# Editing a minibinder against a Streptacidiphilus OB-fold protein

The target was an OB-fold nucleic acid binding domain-containing protein from Streptacidiphilus.

Target sequence: MSGDLATETVADLVASGRIAGEAQISGTVTSIDARRNKAENEWAIVALDDGTGVIEVLAFPKNWTAIKPHLQVGKVATLTGRLNHNSRTGRLELYATGLVPTAP

Starting minibinder: SERERRRLRRVLERLKRRLKRRIRKLRRGEKVEVEEDEDAGYENVSYQNARRYAREAVQKQSEDYLEFVLYMVEYLLEQLDQ

Predicted complex (target, then binder):
């Protein structure tokens, strides 16, 4: 029972008004902001630009460990995650749960 | 407002404590239950999303998913301080 998430654009997500649930986004990695938490585990905020918009993707330590080897600024990545709305900024964010391999 | 910010902080701190307790129970091999809480009716999107994800993690008895939600709650708390 593998569920495949359909890739959605940033513009479609925003227009839909959806603020929770799972999503899959494919775009160019435009920045990686690596940070450390208090336990000194690395995590990151990744910006994806899919041509329709930019979304910040938060990859907490376990997910970041799995995703990091496959990301490079300037390259396309397809990421899955859980949506949340940032009430401070008013922006939609994706909290990463995994990476979908890119086709060869 | 500052009053809304303080209330959201208290609500998130309570959720954080519940998440930590549940993670500890799962690590001991114990099962965890979905519980009603005093904040169930609190109208805040970020909290209700976190609460929804936490309930799903409990339904699945998933330590990894609970840890994911704990990181989410900690990030939300950090954002309130900015």
């Amino acid at each position: 029972m593998s569920g495949d998430l359909a890739t959605e654009t940033v513009a479609d997500l925003v227009a839909s008004g959806r603020i929770a649930g799972e999503a899959q986004i494919s775009g160019t990695v435009t920045s990686i902001d690596a940070r450390r938490n208090k336990a000194e585990n690395e995590w990151a905020i990744v910006a994806l630009d899919d041509g329709t918009g930019v979304i910040e993707v938060l990859a907490f330590p376990k997910n970041w460990t799995a995703i990091k080897p496959h990301l490079q600024v300037g390259k396309v990545a397809t990421l899955t995650g859980r949506l949340n709305h940032n009430s401070r900024t008013g922006r939609l964010e994706l909290y990463a749960t995994g990476l979908v391999p890119t086709a060869p | 407002s500052e009053r809304e910010r303080r209330r959201l902080r208290r609500v998130l701190e309570r959720l954080k404590r519940r998440l930590k307790r549940r993670i500890r129970k799962l690590r001991r091999g114990e099962k965890v239950e979905v519980e009603e809480d005093e904040d169930a009716g609190y109208e805040n999107v970020s909290y209700q999303n976190a609460r929804r994800y936490a309930r799903e993690a409990v339904q699945k008895q998933s330590e990894d998913y609970l840890e994911f939600v704990l990181y989410m709650v900690e990030y939300l708390l950090e954002q309130l301080d900015q």

All structures and effects on binding described here were computed rather than measured.

## 1. R52->T and Y53->R

Versus the starting design, the mutant with R52->T and Y53->R was predicted to bind far worse, and it could not be placed reliably on the target. Both positions lay in binder helix 2. R52 had only grazed target A20, whereas Y53 had hydrogen-bonded to the backbone of target G21 and L83 and rested against R82. An arginine at 53 would bring positive charge beside that target arginine, a plausible liability, although the edits were not separated.

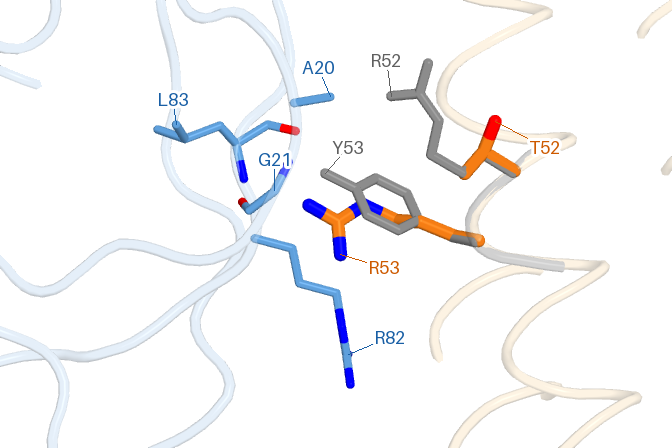
Y53->R and R52->T laid onto the earlier design's pose near target A20, G21, R82 and L83, with old side chains gray, new ones orange and target residues blue. Here and below, any dashes link polar atoms that lie close in one sampled model; the text goes by what most predictions agree on, which may be fewer bonds.

## 2. S46->A, Y65->K and M72->L

The binder bearing S46->A, Y65->K and M72->L was predicted to engage the target far less tightly than the running best, again with no trustworthy pose. S46, in helix 2, had hydrogen-bonded to the backbone of target H85, which an alanine side chain cannot do. In helix 3, Y65 had bonded to and leaned on target R82, and M72 had lain against target N84 and Y95. The lost hydroxyls, a lysine near R82 or the branched leucine could each have contributed.

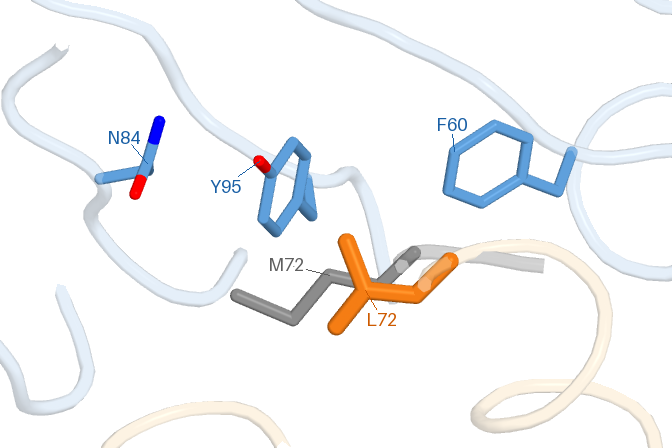
M72->L with target F60, N84 and Y95.

## 3. S46->K and D64->Q

Put simply, S46->K and D64->Q made the binder stick far less tightly in the prediction. No dependable pose emerged, so only the old contacts offered clues. A long cation replaced the small serine that had reached the backbone of target H85, and neutral glutamine could not keep the salt bridge from D64, in helix 3, to target K62.

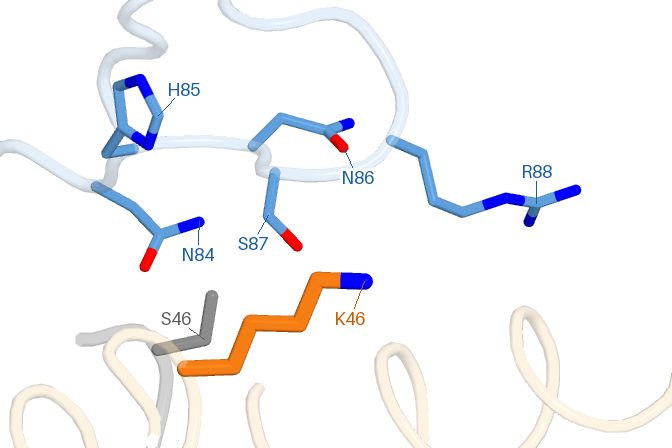
S46->K beside target residues N84 through R88.

## 4. L8->A

The predicted consequence of L8->A was stronger binding, and this mutant became the running best. Neither leucine nor alanine at this helix 1 position made steady contact with the target. Binder S46 gained a hydrogen bond to target N84, so the effect may have been indirect, but the contacts did not explain how.

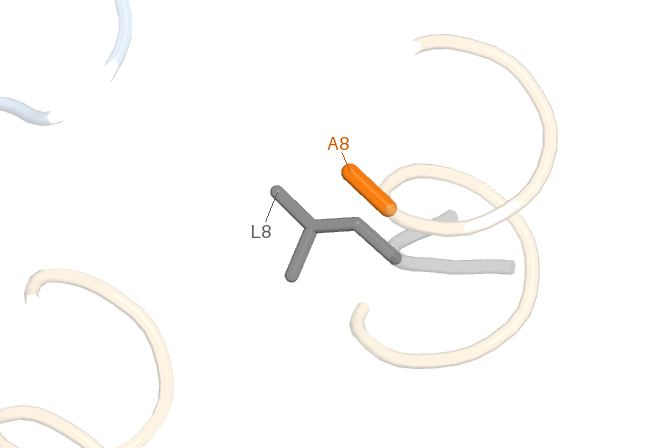
L8->A, with no target residue close enough to be drawn.

## 5. L80->D

For L80->D, predicted binding held about level. Near the end of helix 3, leucine had only brushed target R88, while aspartate formed a salt bridge with it. An exposed ion pair often gains little over the interactions both charges already have with water, which may be why this one brought no clear benefit. The running best kept L80.

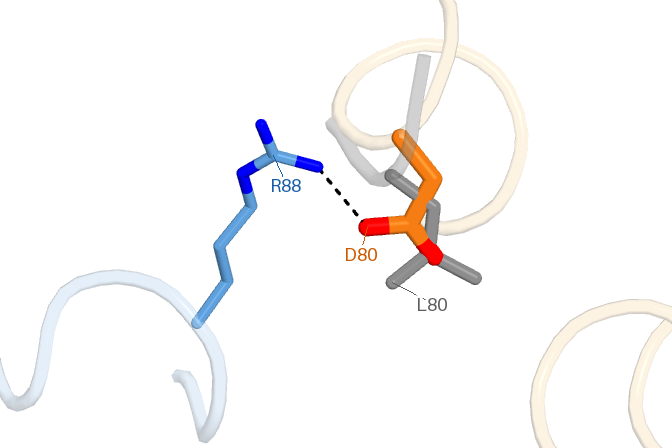
L80->D with target R88.

## 6. N49->V and Y65->L

Against the running best, N49->V with Y65->L was predicted to bind worse and was not kept. N49, in helix 2, had hydrogen-bonded to target N84 and the backbone of I19, whereas valine merely sat against I19, A20 and N84. Leucine at 65 still touched target R82 but lacked the tyrosine's hydrogen bond.

Elsewhere, binder E56 paired with R82, binder K60 brought a like charge near it, and S46 lost its bond to N84. Trading hydrogen bonds for nonpolar contact seemed a poor exchange, though neither edit could be blamed alone.

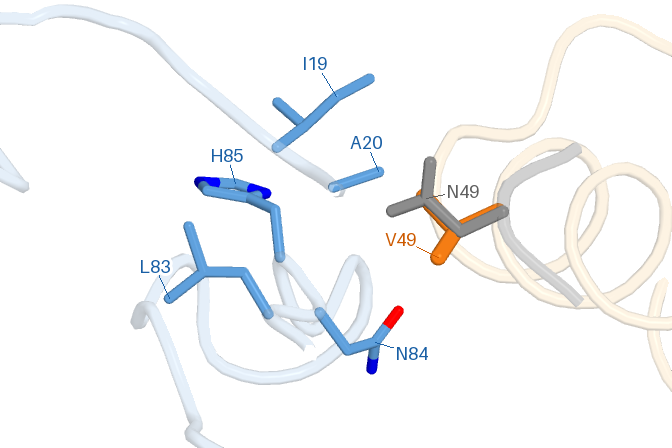
N49->V among target I19, A20, L83, N84 and H85.

## 7. Y53->Q

The binder carrying Y53->Q was expected to hold the target far less tightly than the running best did. Glutamine lost the tyrosine's bonds to the backbone of target G21 and L83 and scarcely reached R82. Binder S46 and M72 also lost interactions with target N84, and N49 its bond to I19, while the backbone of binder Q82 gained a bond to target R88. In this background, the tyrosine appeared to steady its neighbours as well.

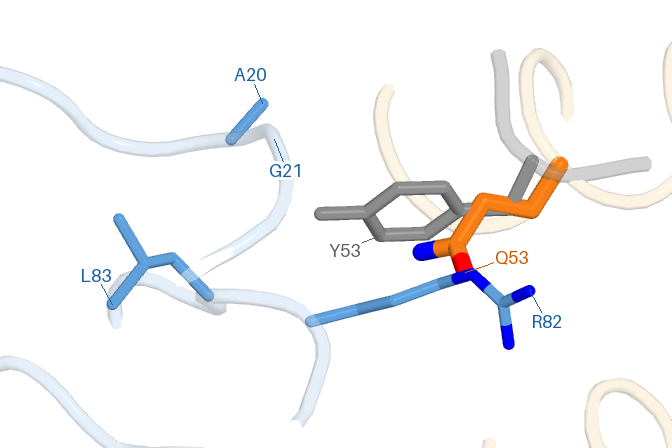
Y53->Q with target A20, G21, R82 and L83.

## 8. Y53->F

In short, Y53->F loosened the predicted grip, though less severely than glutamine had. Phenylalanine kept the ring against target R82 but had no hydroxyl for the backbone of G21 and L83, suggesting that both ring and hydroxyl contributed here. Helix 3 adjusted without making up the loss: binder D64 settled against target K62, F68 exchanged target T97 for F60, and Y71 bonded to target N37. Y53 stayed.

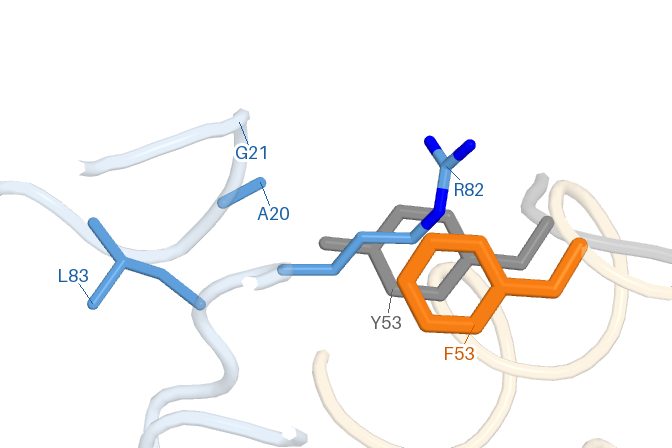
Y53->F with target A20, G21, R82 and L83.

## 9. S46->N and E78->D

Together, S46->N and E78->D strengthened predicted binding, and both were carried forward. Serine had been bonding to target N84, H85 and S87. Asparagine gave up H85, kept N84 and S87, added a bond to N86, and nestled against N86 and S87. Its amide, both donor and acceptor, seemed well matched to this polar stretch where a target strand runs into a loop.

Binder M72 also gained contact with target F60, and Y75 a bond to target E93. Position 78, in helix 3, had no lasting target contact before or after, so N46 was the likelier cause, though it was not isolated here.

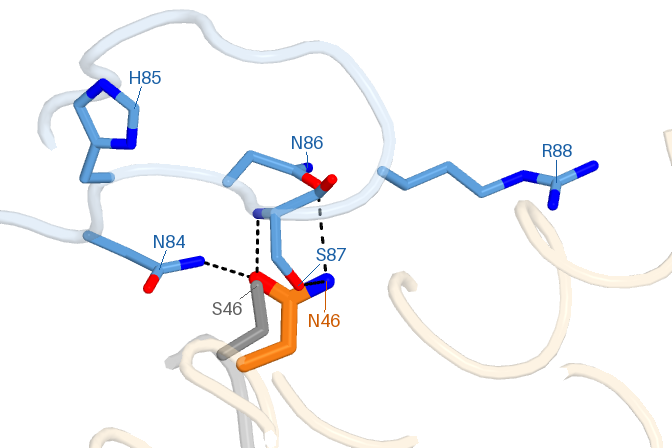
S46->N beside target residues N84 through R88.

## 10. N44->D, E74->L and L76->F

With N44->D, E74->L and L76->F, predicted binding improved, and all three entered the running best. In the loop before helix 2, aspartate turned a glancing contact with target S87 into a hydrogen bond. In helix 3, L76 had only skimmed target N84, N86 and Y95, whereas the larger phenylalanine lay against the Y95 ring. Position 74 made no steady target contact either way.

Binder L80 came to rest on target R88. Meanwhile the N46 backbone lost its bond to S87, M72 left N84, and Y75 let go of E93. The new hydrogen bond and aromatic contact may have outweighed those losses, but the credit could not be divided.

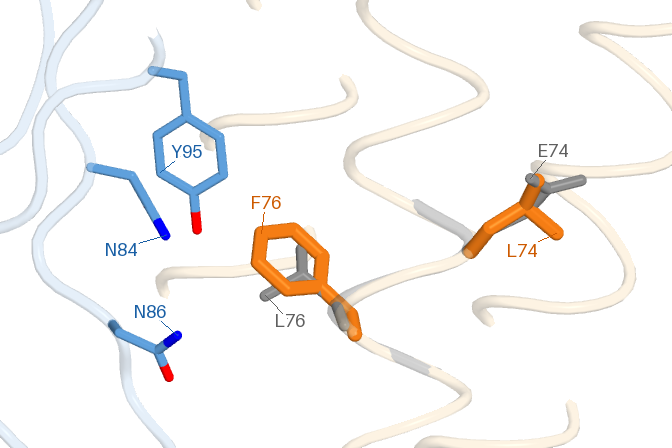
L76->F and E74->L, with target N84, N86 and Y95.

## 11. D44->Q, N46->S and E67->Y

Compared with the running best, the mutant with D44->Q, N46->S and E67->Y was predicted to bind far worse. Glutamine kept the bond to target S87, but serine bonded only to N84 and the H85 backbone, giving up the asparagine's hold on N86 and S87. In helix 3, tyrosine abandoned the salt bridge from E67 to target K62 and found no steady partner. Binder V45 also shifted from target H85 to I19, and L80 left R88, so the cost could have arisen at several places.

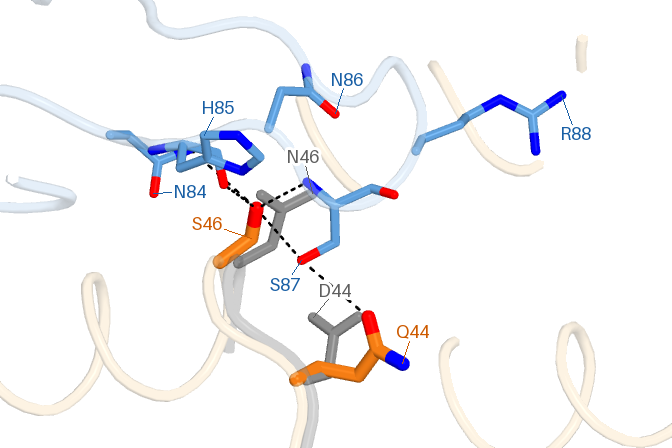
N46->S and D44->Q beside target residues N84 through R88.

## 12. D44->Q and N46->A

The binder bearing D44->Q and N46->A was modelled as engaging the target far less tightly than the running best. Q44 again bonded to target S87, while alanine lost the asparagine's hydrogen bonds and only grazed N84 and H85. Binder N49 drew against N84, but V45 and L80 lost target H85 and R88, respectively. The contacts pointed to position 46, without clearing Q44.

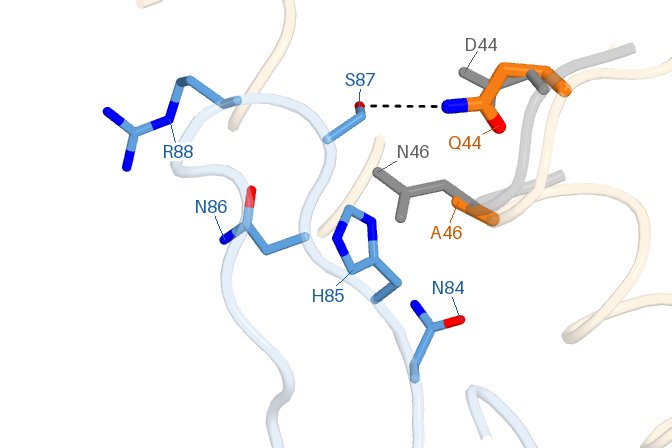
N46->A and D44->Q beside target residues N84 through R88.

## 13. Y75->P

Simply put, Y75->P made the binder far less adhesive in the model. From helix 3, tyrosine had covered a hydrophobic patch formed by target W43, L58 and F60, of which proline reached only F60. Binder R52 also lost contact with target A20. Proline lacks the backbone NH that a helix needs, so distortion may have compounded the loss of the ring.

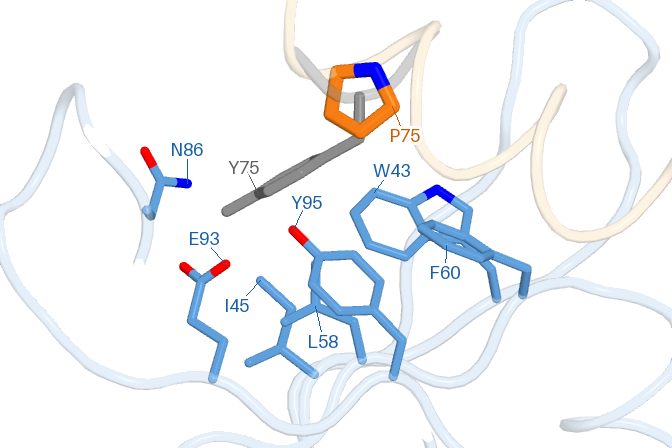
Y75->P with nearby target residues, including W43, L58, F60 and Y95.

## 14. N49->H

The computed effect of N49->H was greatly weakened binding. Histidine kept a hydrogen bond to target N84 and pressed against I19, A20 and N84, but lost the bond to the I19 backbone. Binder R52 came off A20, while Y75 regained target E93. As with valine earlier, added surface contact did not appear to replace an amide that could bridge I19 and N84.

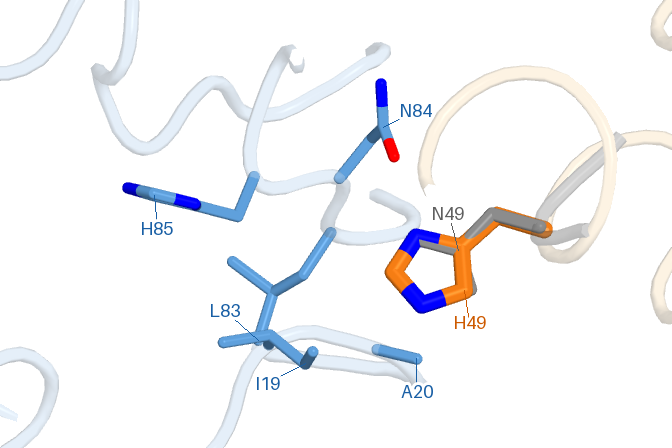
N49->H among target I19, A20, L83, N84 and H85.

## 15. Y53->Q and Y65->R

When Y53->Q was paired with Y65->R, predicted binding was about unchanged, and the running best stood. Q53 lost the bonds to the backbone of target G21 and L83 but now hydrogen-bonded to R82. R65 replaced the tyrosine's bond and ring contact with a like charge near R82. Binder N49 switched its backbone partner from target I19 to L83, V45 gained I19, F68 gained F60, and R52 lost A20.

That rearrangement may have compensated, but the contacts did not really explain why Y53->Q was so costly alone and tolerated here. The background had also changed since mutant 7, so R65 could not be credited with a rescue.

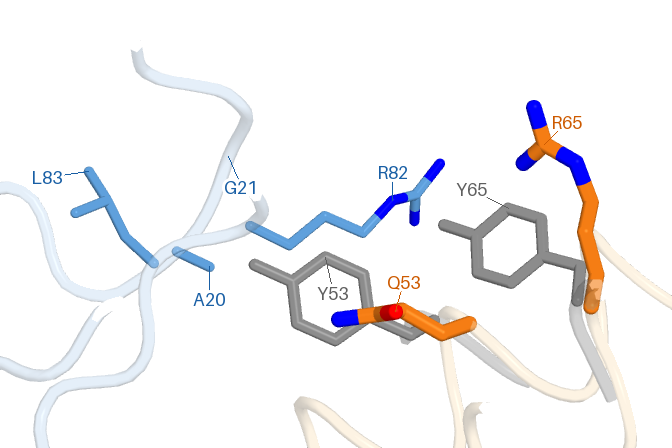
Y53->Q and Y65->R with target A20, G21, R82 and L83.

## 16. N46->D

Versus the running best, N46->D was predicted to bind far worse. Aspartate kept bonds to target N84 and S87 but lost the bond to N86 and the snug fit against N86 and S87. Binder D44, Q79 and L80 also lost target S87, N86 and R88, respectively, while Y53 gained contact with A20. Since the two side chains are nearly the same shape, the likely causes were the missing amide donor and a new negative charge close to binder D44.

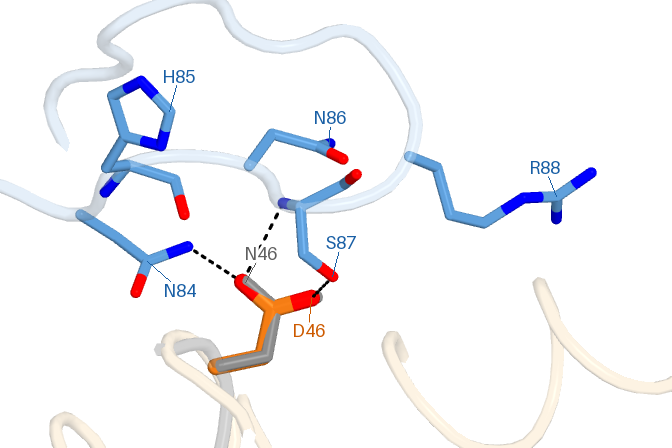
N46->D beside target residues N84 through R88.

## 17. Y65->V and F76->A

The mutant with Y65->V and F76->A was expected to hold the target far less tightly than the running best. Valine offered no hydrogen bond and hardly reached target R82, and alanine lost the contact with target Y95. Binder N46 also released N86 and F68 left T97, although V45 gained I19. Removing both rings from helix 3 probably left too little surface against the target's strands, but their separate costs were unknown.

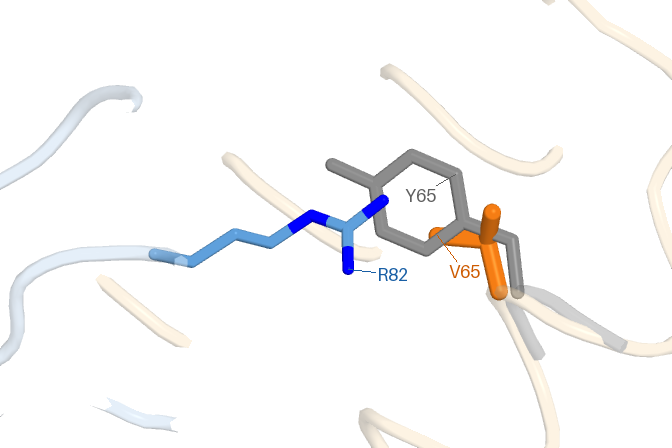
Y65->V with target R82.

## 18. V45->A, Y65->H and F68->K

Taken together, V45->A, Y65->H and F68->K made predicted binding far weaker. Alanine, in helix 2, only brushed target H85 and S87 where valine had sat against H85, and histidine kept just a faint contact with R82. F68 had lain across target R82, Y95 and T97, whereas lysine merely skimmed F60, N63, A96 and T97.

Binder N49 gained a bond to the L83 backbone, E56 paired with R82, and M72 moved from F60 to N84. Replacing a central ring with a charge was a plausible cause, though it was not tested alone.

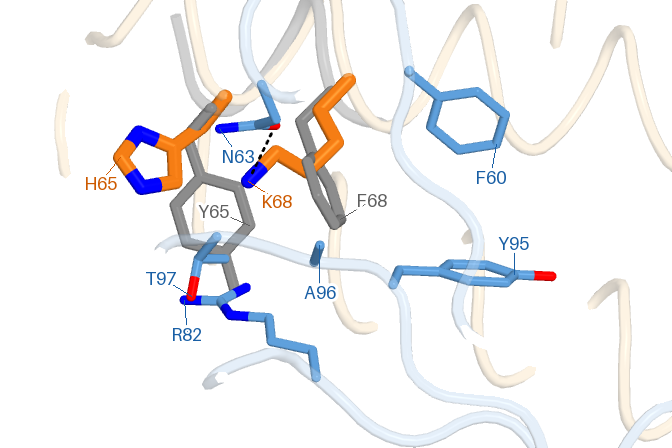
F68->K and Y65->H with target F60, N63, R82, Y95, A96 and T97.

## What this target wants from a binder

The overall best was mutant 10, which carried L8->A, N44->D, S46->N, E74->L, L76->F and E78->D. It was predicted to bind far better than the starting design, with a confidently modelled interface.

Final sequence: SERERRRARRVLERLKRRLKRRIRKLRRGEKVEVEEDEDAGYEDVNYQNARRYAREAVQKQSEDYLEFVLYMVLYFLDQLDQ

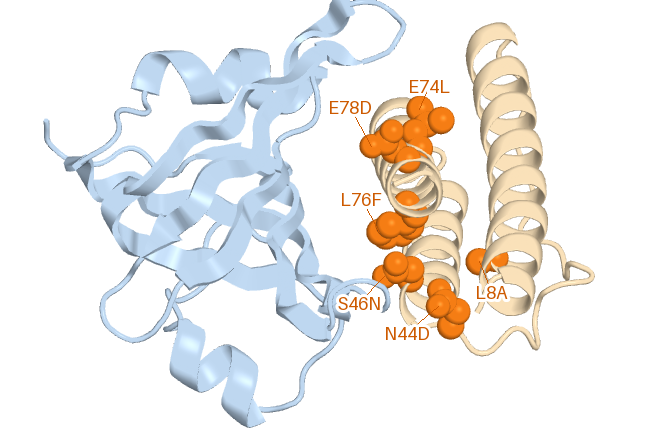
The whole final complex, with the target pale blue, the binder pale orange and side chains that differ from the start shown as orange spheres.

Around helix 2, the predictions favored precise hydrogen bonding: a neutral asparagine at binder 46 for target N84, N86 and S87, and another at 49 to bridge N84 and the I19 backbone. Tyrosine at 53 suited target R82 and the backbone of G21 and L83, although one paired mutant did as well without it. Aspartate at 44, facing S87, was supported only in combination.

Along helix 3, they favored large aromatic and nonpolar side chains, most clearly Y75 over target W43, L58 and F60. Binder Y65 and F68 beside R82, M72 and F76 against Y95, and the acidic D64 and E67 facing K62 were changed only alongside other positions, so their individual worth remained uncertain. Binder Y71, against F60 and P61, was never edited.

The predictions argued against proline at 75, aspartate at 46, histidine at 49 and, generally, stripping rings or hydrogen-bonding groups from the interface. An extra salt bridge to target R88 offered no clear gain.